# Fitting a nanobody to the surface of SSP2038

The surface covered by this nanobody centred on a beta strand of UPF0178 protein SSP2038, from Staphylococcus saprophyticus. Nearby were a loop bearing two phenylalanines and a helix presenting arginine, lysine and leucine, so the site offered backbone hydrogen bonds, greasy patches and charge.

Target sequence: MTQVIIDGDACPVTNSIIELTKGTGIFVTVVRSFSHFSTVIQPEHVNIIYVDDGPDAVDYRIVKLVHSDDLVVTQDYGLASLLLNKAKIVMHHKGFIYNQENINTLLEQRHASAQFRKSGGRTKGPAAFTEEDVSKFESIFSNLIHKYFLETED

Starting nanobody: QVQLQESGGGLVQPGGSLRLSCAASGLDSDDIQLSWYRQAPGKERELVATTLLSRGLEQYADSVKGRFTISRDNAKNTVSLQMNSLKPEDTAVYYCNLQELRRRRWLKYWGQGTQVTVSS

All structures and binding changes described here were computed, and none was checked by experiment. Residues are numbered sequentially along each chain, without an antibody numbering scheme.

At the start, the nanobody's first binding loop, CDR1, met the strand at Ile48 and Tyr50 and the helix at Arg61 and Lys64. CDR2 gathered around target Phe34, while CDR3 spanned strand and helix. Each design was made from, and compared with, the best one so far, called the incumbent.

Design 1. The Q33S and L57V variant was predicted to bind far less strongly. Binder Gln33 had hydrogen-bonded to the backbone of target Ile48 and Tyr50, and binder Leu57 had rested against target Phe34. With both side chains shortened, the nanobody could not be placed reliably. Serine may have been too short to reach the strand, although either replacement could have contributed.

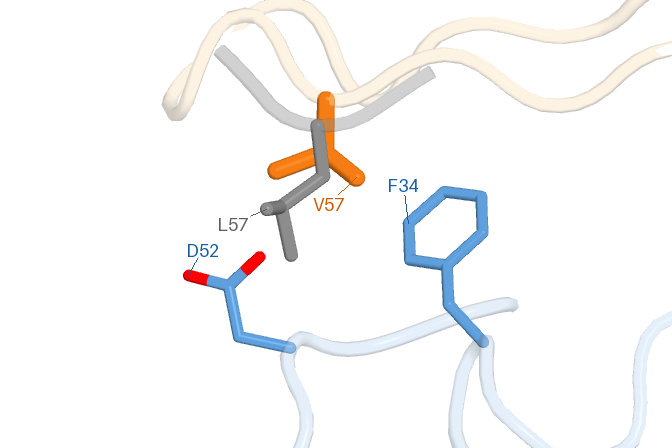
L57V is shown near target Phe34 and Asp52, with the old side chain gray, the new one orange and the target's residues blue. Each close-up shows one of several predicted models, with close polar atoms joined by dashes; the text counts only contacts that most of the models share.

Design 2. Following T51I, computed affinity stayed about level with the incumbent's. Thr51 in CDR2 had only grazed target Phe34, and isoleucine made no lasting contact. The extra hydrophobic surface apparently had nothing to cover, and the starting design was kept.

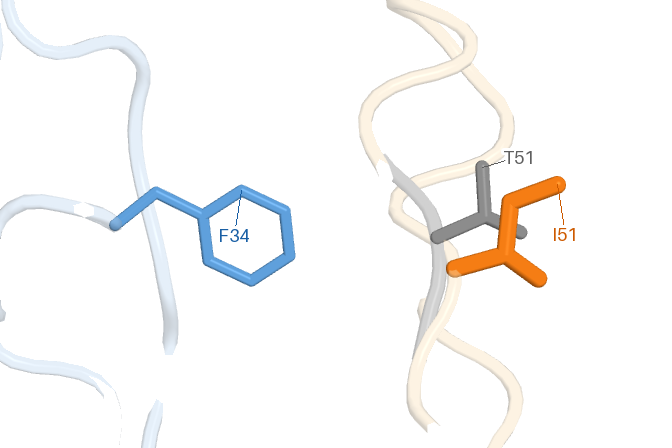
T51I is shown with target Phe34.

Design 3. With Q33M and L101V, predicted affinity was severely compromised. Methionine lacked the amide that binder Gln33 had offered the target backbone, and valine was shorter than Leu101 of CDR3, which had lain against target Lys64 and Leu65. No dependable binding arrangement emerged, and the two effects could not be separated.

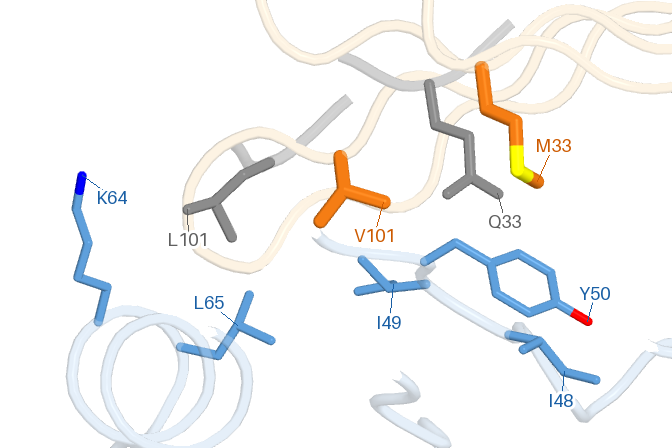
Q33M and L101V are shown with target Ile48, Ile49, Tyr50, Lys64 and Leu65.

Design 4. In the model, Q99L made the nanobody stickier toward the target. Gln99 in CDR3 had hydrogen-bonded to the backbone of target Ile48, whereas leucine leaned on target Asn47. Elsewhere, binder Arg104 traded its contact with target His67 for a hydrogen bond to the Val66 backbone, binder Trp110 gained one to target Glu44, and binder Lys108 stopped packing against Asn47. A snug nonpolar fit, with the adjustments around it, seemed to outweigh the lost bond. This became the incumbent.

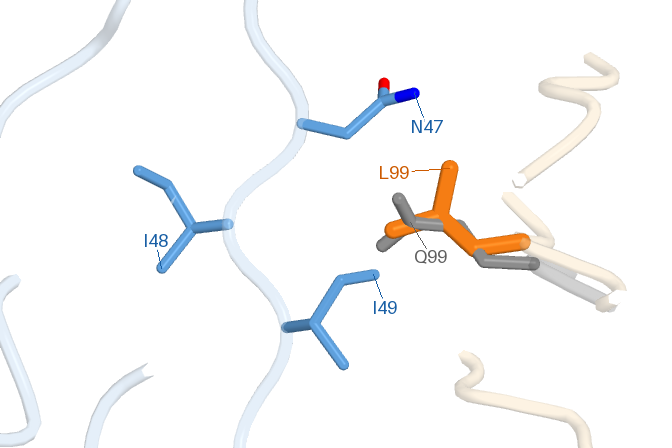
Q99L is shown beside target Asn47, Ile48 and Ile49.

Design 5. After T50E and E58K, the target was expected to be bound worse than by the incumbent. Binder Thr50 had touched target Phe34 and Phe37, and glutamate reached target Tyr50 as well. Binder position 58 merely brushed Phe34 with either side chain. Placing a carboxylate among aromatic rings may have cost favorable contact with water, though the charge reversal at 58 could also have mattered.

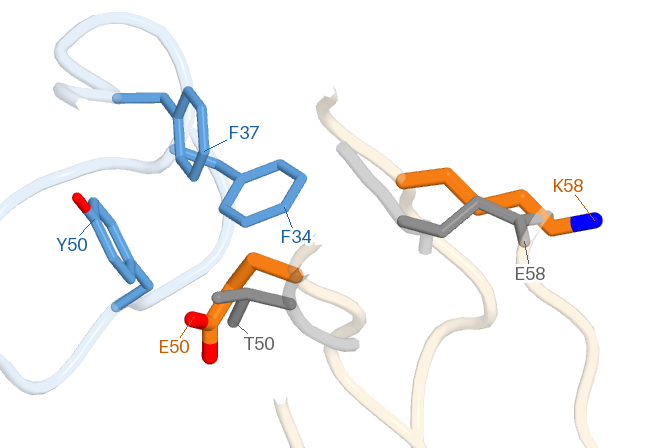
T50E and E58K are shown with target Phe34, Phe37 and Tyr50.

Design 6. With Q59I installed, the nanobody was modelled as an inferior binder. Gln59 in CDR2 had sat against target Phe34 and Phe37, and isoleucine kept both while adding target Tyr50. The contacts did not explain the decline, but they showed that a greasier side chain beside aromatic rings was no guarantee of improvement.

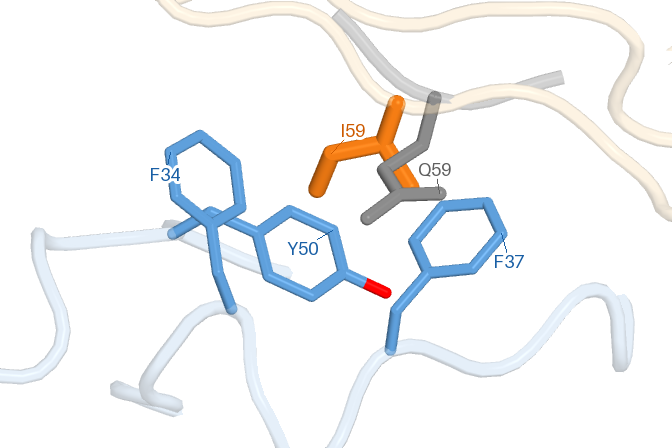
Q59I is shown with target Phe34, Phe37 and Tyr50.

Design 7. The Q33I and R105S variant was predicted to bind much less strongly. Besides the strand hydrogen bonds of Gln33, the binder gave up Arg105, which in the incumbent had bonded to the backbone of target Met1, touched Gln3 and formed a salt bridge with Asp70. The resulting complex was too uncertain to interpret. Every replacement of Gln33 had now ended this way, pointing to that residue as the cause, though it was never changed alone.

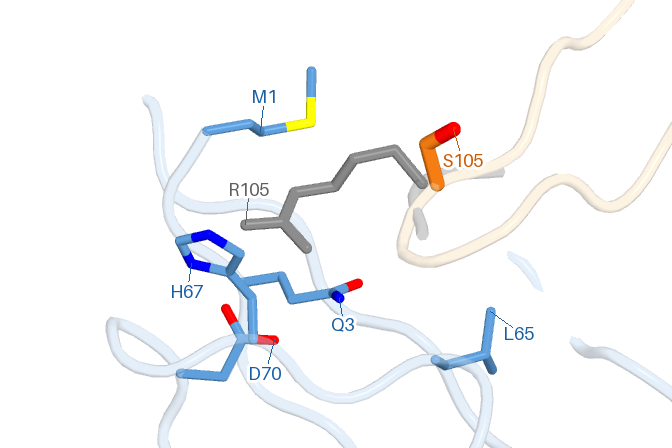
R105S is shown with target Met1, Gln3, Leu65, His67 and Asp70.

Design 8. Following R55Y, predicted affinity was roughly maintained. Arg55 in CDR2 had formed a salt bridge with target Asp52, while tyrosine only skimmed target Arg61. The bridge seemed to be worth little, as is common when water competes for the charges. The incumbent stayed.

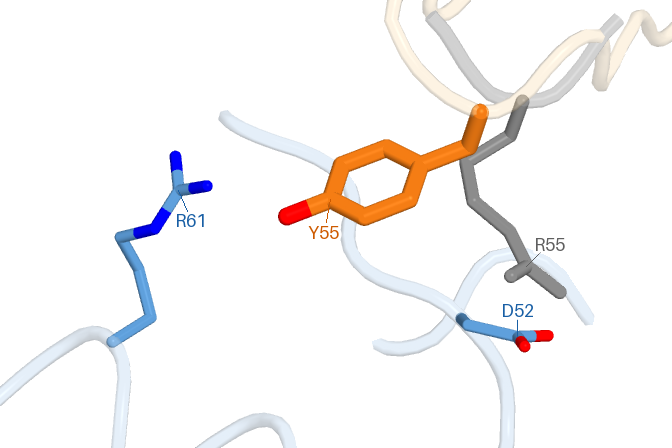
R55Y is shown with target Asp52 and Arg61.

Design 9. For R55E, computed affinity was essentially unaltered. Glutamate put a negative charge near target Asp52, arginine's former partner, but formed its own salt bridge with target Arg61. Repulsion and attraction may have cancelled, or, given the tyrosine result, the position simply mattered little. Arginine was retained.

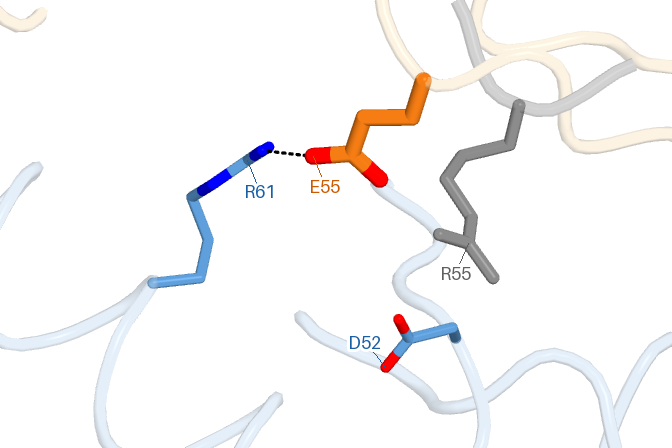
R55E is shown with target Asp52 and Arg61.

Design 10. W106V rendered the modelled nanobody stickier. Trp106 in CDR3 had made a backbone hydrogen bond to target Asn47 and covered Ile49 and Leu65; valine lost the bond but nestled against all of these residues. Binder Leu101 gained contact with target Ile49 and Arg61, and binder Arg104 returned from target Val66 to His67, while binder Arg105 let go of target Gln3 and Asp70. The smaller side chain plausibly allowed the loop to settle better. It joined Q99L in the incumbent.

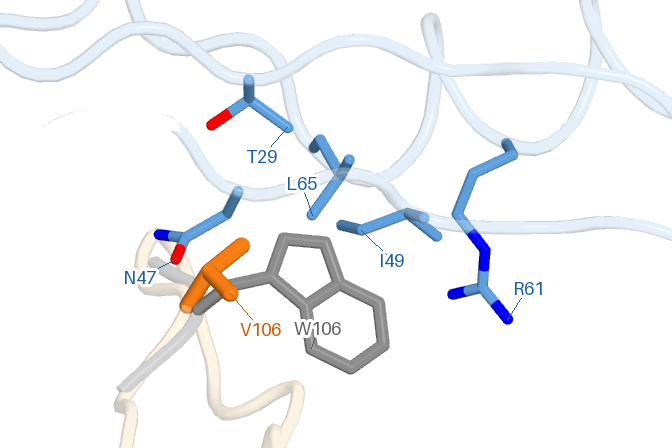
W106V is shown with target Thr29, Asn47, Ile49, Arg61 and Leu65.

Design 11. After L52Y and L99V, the target was expected to be held far more weakly. Binder Leu52 had fitted against target Phe34, Tyr50 and Val51, but tyrosine instead touched and hydrogen-bonded to target Arg61. Valine at 99 lost leucine's contact with target Asn47 and scarcely reached Ile49, and the salt bridge between binder Lys108 and target Glu44 disappeared. Both replacements disturbed packing, so neither could take the whole blame.

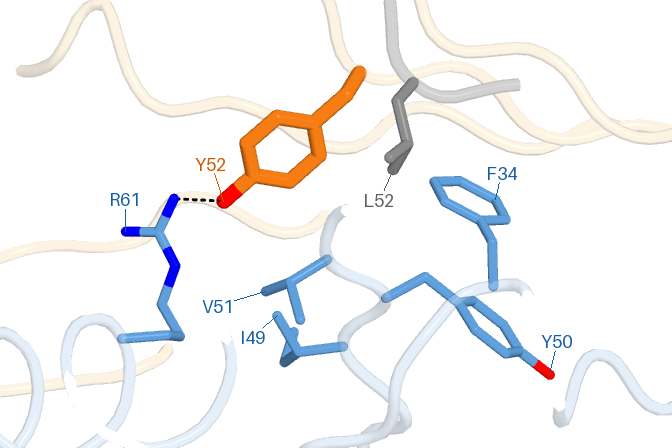
L52Y is shown with target Phe34, Ile49, Tyr50, Val51 and Arg61.

Design 12. Carrying L57W and R104K, the nanobody was predicted to be a superior binder. Its Leu57 had touched target Phe34 and Asp52, whereas tryptophan lay against Phe34 alone. Lysine at 104 kept arginine's contact with target His67, and its backbone now hydrogen-bonded to that of target Lys64. Binder Lys108 also settled against target Glu44, while binder Leu52 left target Val51. Aromatic packing, the new backbone bond or both may have helped, and the pair entered the incumbent together.

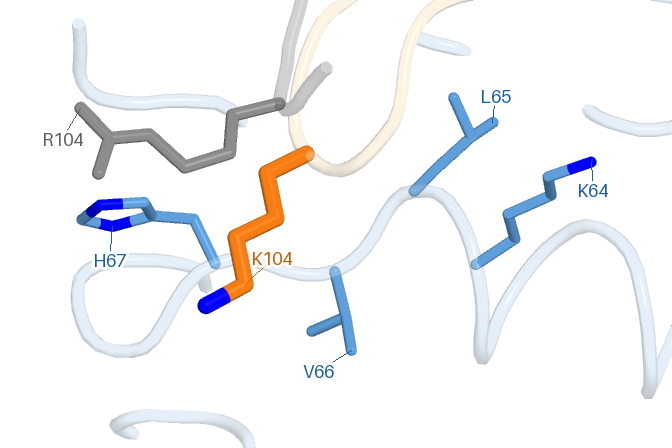
R104K is shown with target Lys64, Leu65, Val66 and His67.

Design 13. The L52F and R105H variant bound far less strongly in the prediction. Phenylalanine kept leucine's contact with target Tyr50 but lost Phe34, and binder Lys108 no longer rested on target Glu44. Histidine, like arginine before it, hardly met target Leu65. Taken with L52Y, this suggested that a ring fitted poorly at binder position 52, although neither aromatic replacement was tested alone.

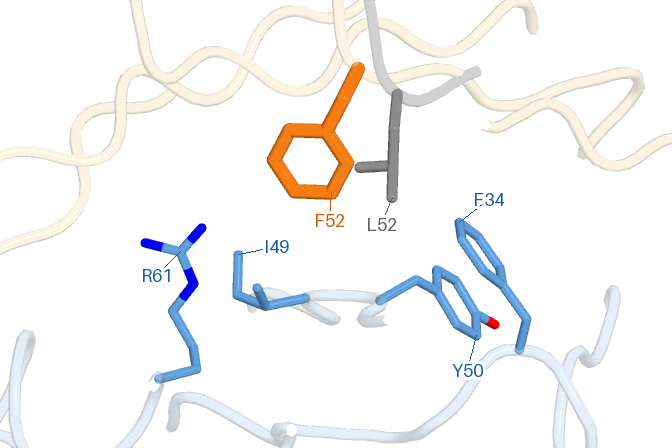
L52F is shown with target Phe34, Ile49, Tyr50 and Arg61.

Design 14. Following L99S, computed affinity decreased. Serine gave up leucine's contact with target Asn47 and only brushed Ile49. Binder Leu52 also slipped off target Tyr50, and binder Lys108 lost its packing against Glu44. Since leucine had also outperformed glutamine, the position appeared to need both reach and nonpolar character.

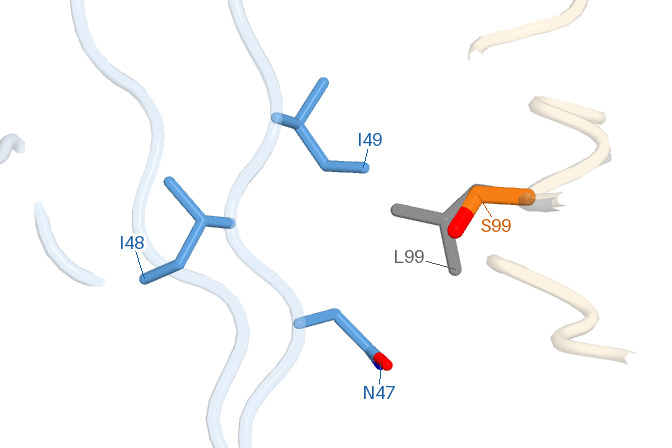
L99S is shown beside target Asn47, Ile48 and Ile49.

Design 15. With R105W, predicted affinity was compromised. Arginine had made only glancing contact with target Leu65, and tryptophan found target His67. However, binder Lys104 lost its backbone bond to target Lys64, binder Val106 left Leu65, and binder Leu52 left Tyr50. The bulky ring seemed to win its contact at the expense of its neighbors.

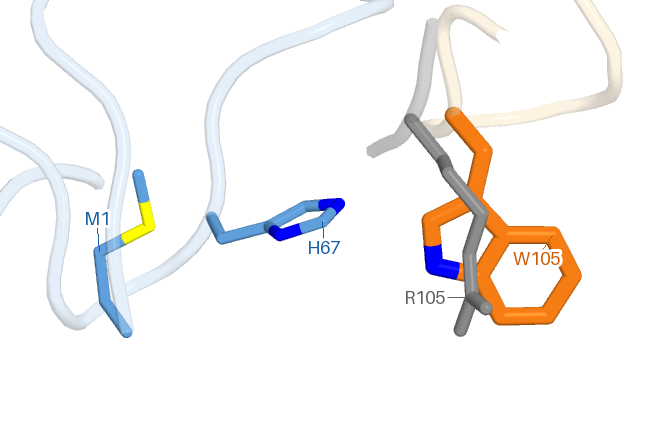
R105W is shown with target Met1 and His67.

Design 16. L101Y left the nanobody less sticky in the model. Leucine had rested on target Ile49 and Arg61, whereas tyrosine moved to Lys64 and Leu65 and hydrogen-bonded to the Lys64 backbone. Binder Arg105 regained target Met1 and Asp70, but binder Lys104 lost Lys64 and His67, and binder Leu52 lost Tyr50. Tyrosine may have displaced Lys104 from a more useful arrangement.

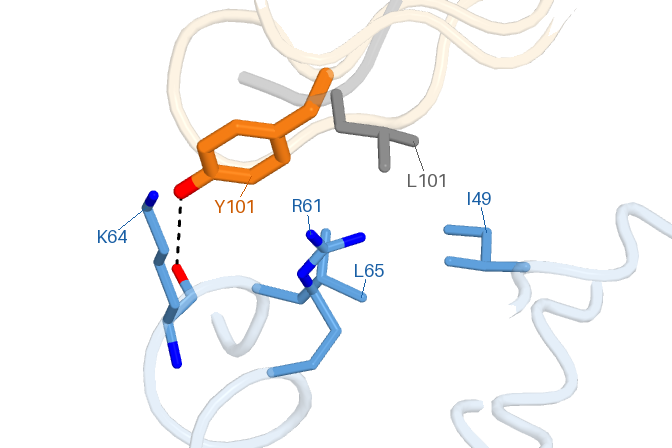
L101Y is shown with target Ile49, Arg61, Lys64 and Leu65.

The best overall was design 12, which carried L57W, Q99L, R104K and W106V and was predicted to bind far better than the starting nanobody, with a confidently modelled interface.

Final sequence: QVQLQESGGGLVQPGGSLRLSCAASGLDSDDIQLSWYRQAPGKERELVATTLLSRGWEQYADSVKGRFTISRDNAKNTVSLQMNSLKPEDTAVYYCNLLELRRKRVLKYWGQGTQVTVSS

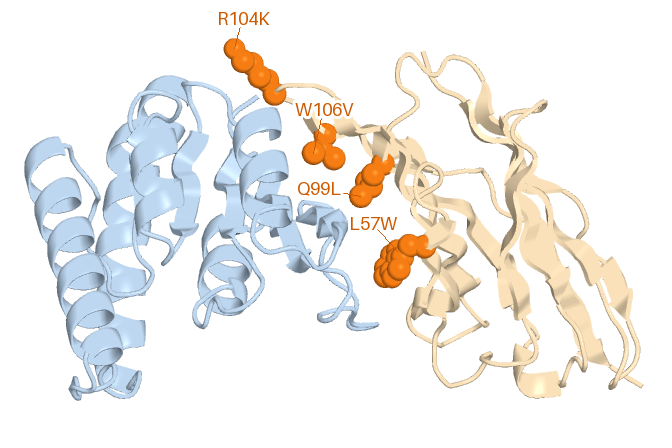
The whole final complex is shown with the target pale blue, the binder pale orange and the side chains that differ from the start as orange spheres.

The predictions favored a binder that met the target's strand with Gln33, bonded to the Ile48 and Tyr50 backbone. In CDR3 they favored moderate aliphatic side chains: Leu99 against target Asn47, Leu101 against Ile49 and Arg61, and Val106 against Asn47, Ile49 and Leu65. Around target Phe34 and Phe37, the preferred binder kept Leu52 and Gln59. Its Trp57 on Phe34 and Lys104 by Lys64 and His67 were supported only as a pair, while positions 51 and 55 tolerated the replacements tried.

The predictions disfavored isoleucine at binder position 59, serine at 99, tyrosine at 101 and tryptophan at 105. On the weaker evidence of paired replacements, they also argued against losing Gln33, putting a ring at 52 or adding a charge at 50. A new contact was often a poor trade when it came with the loss of existing packing.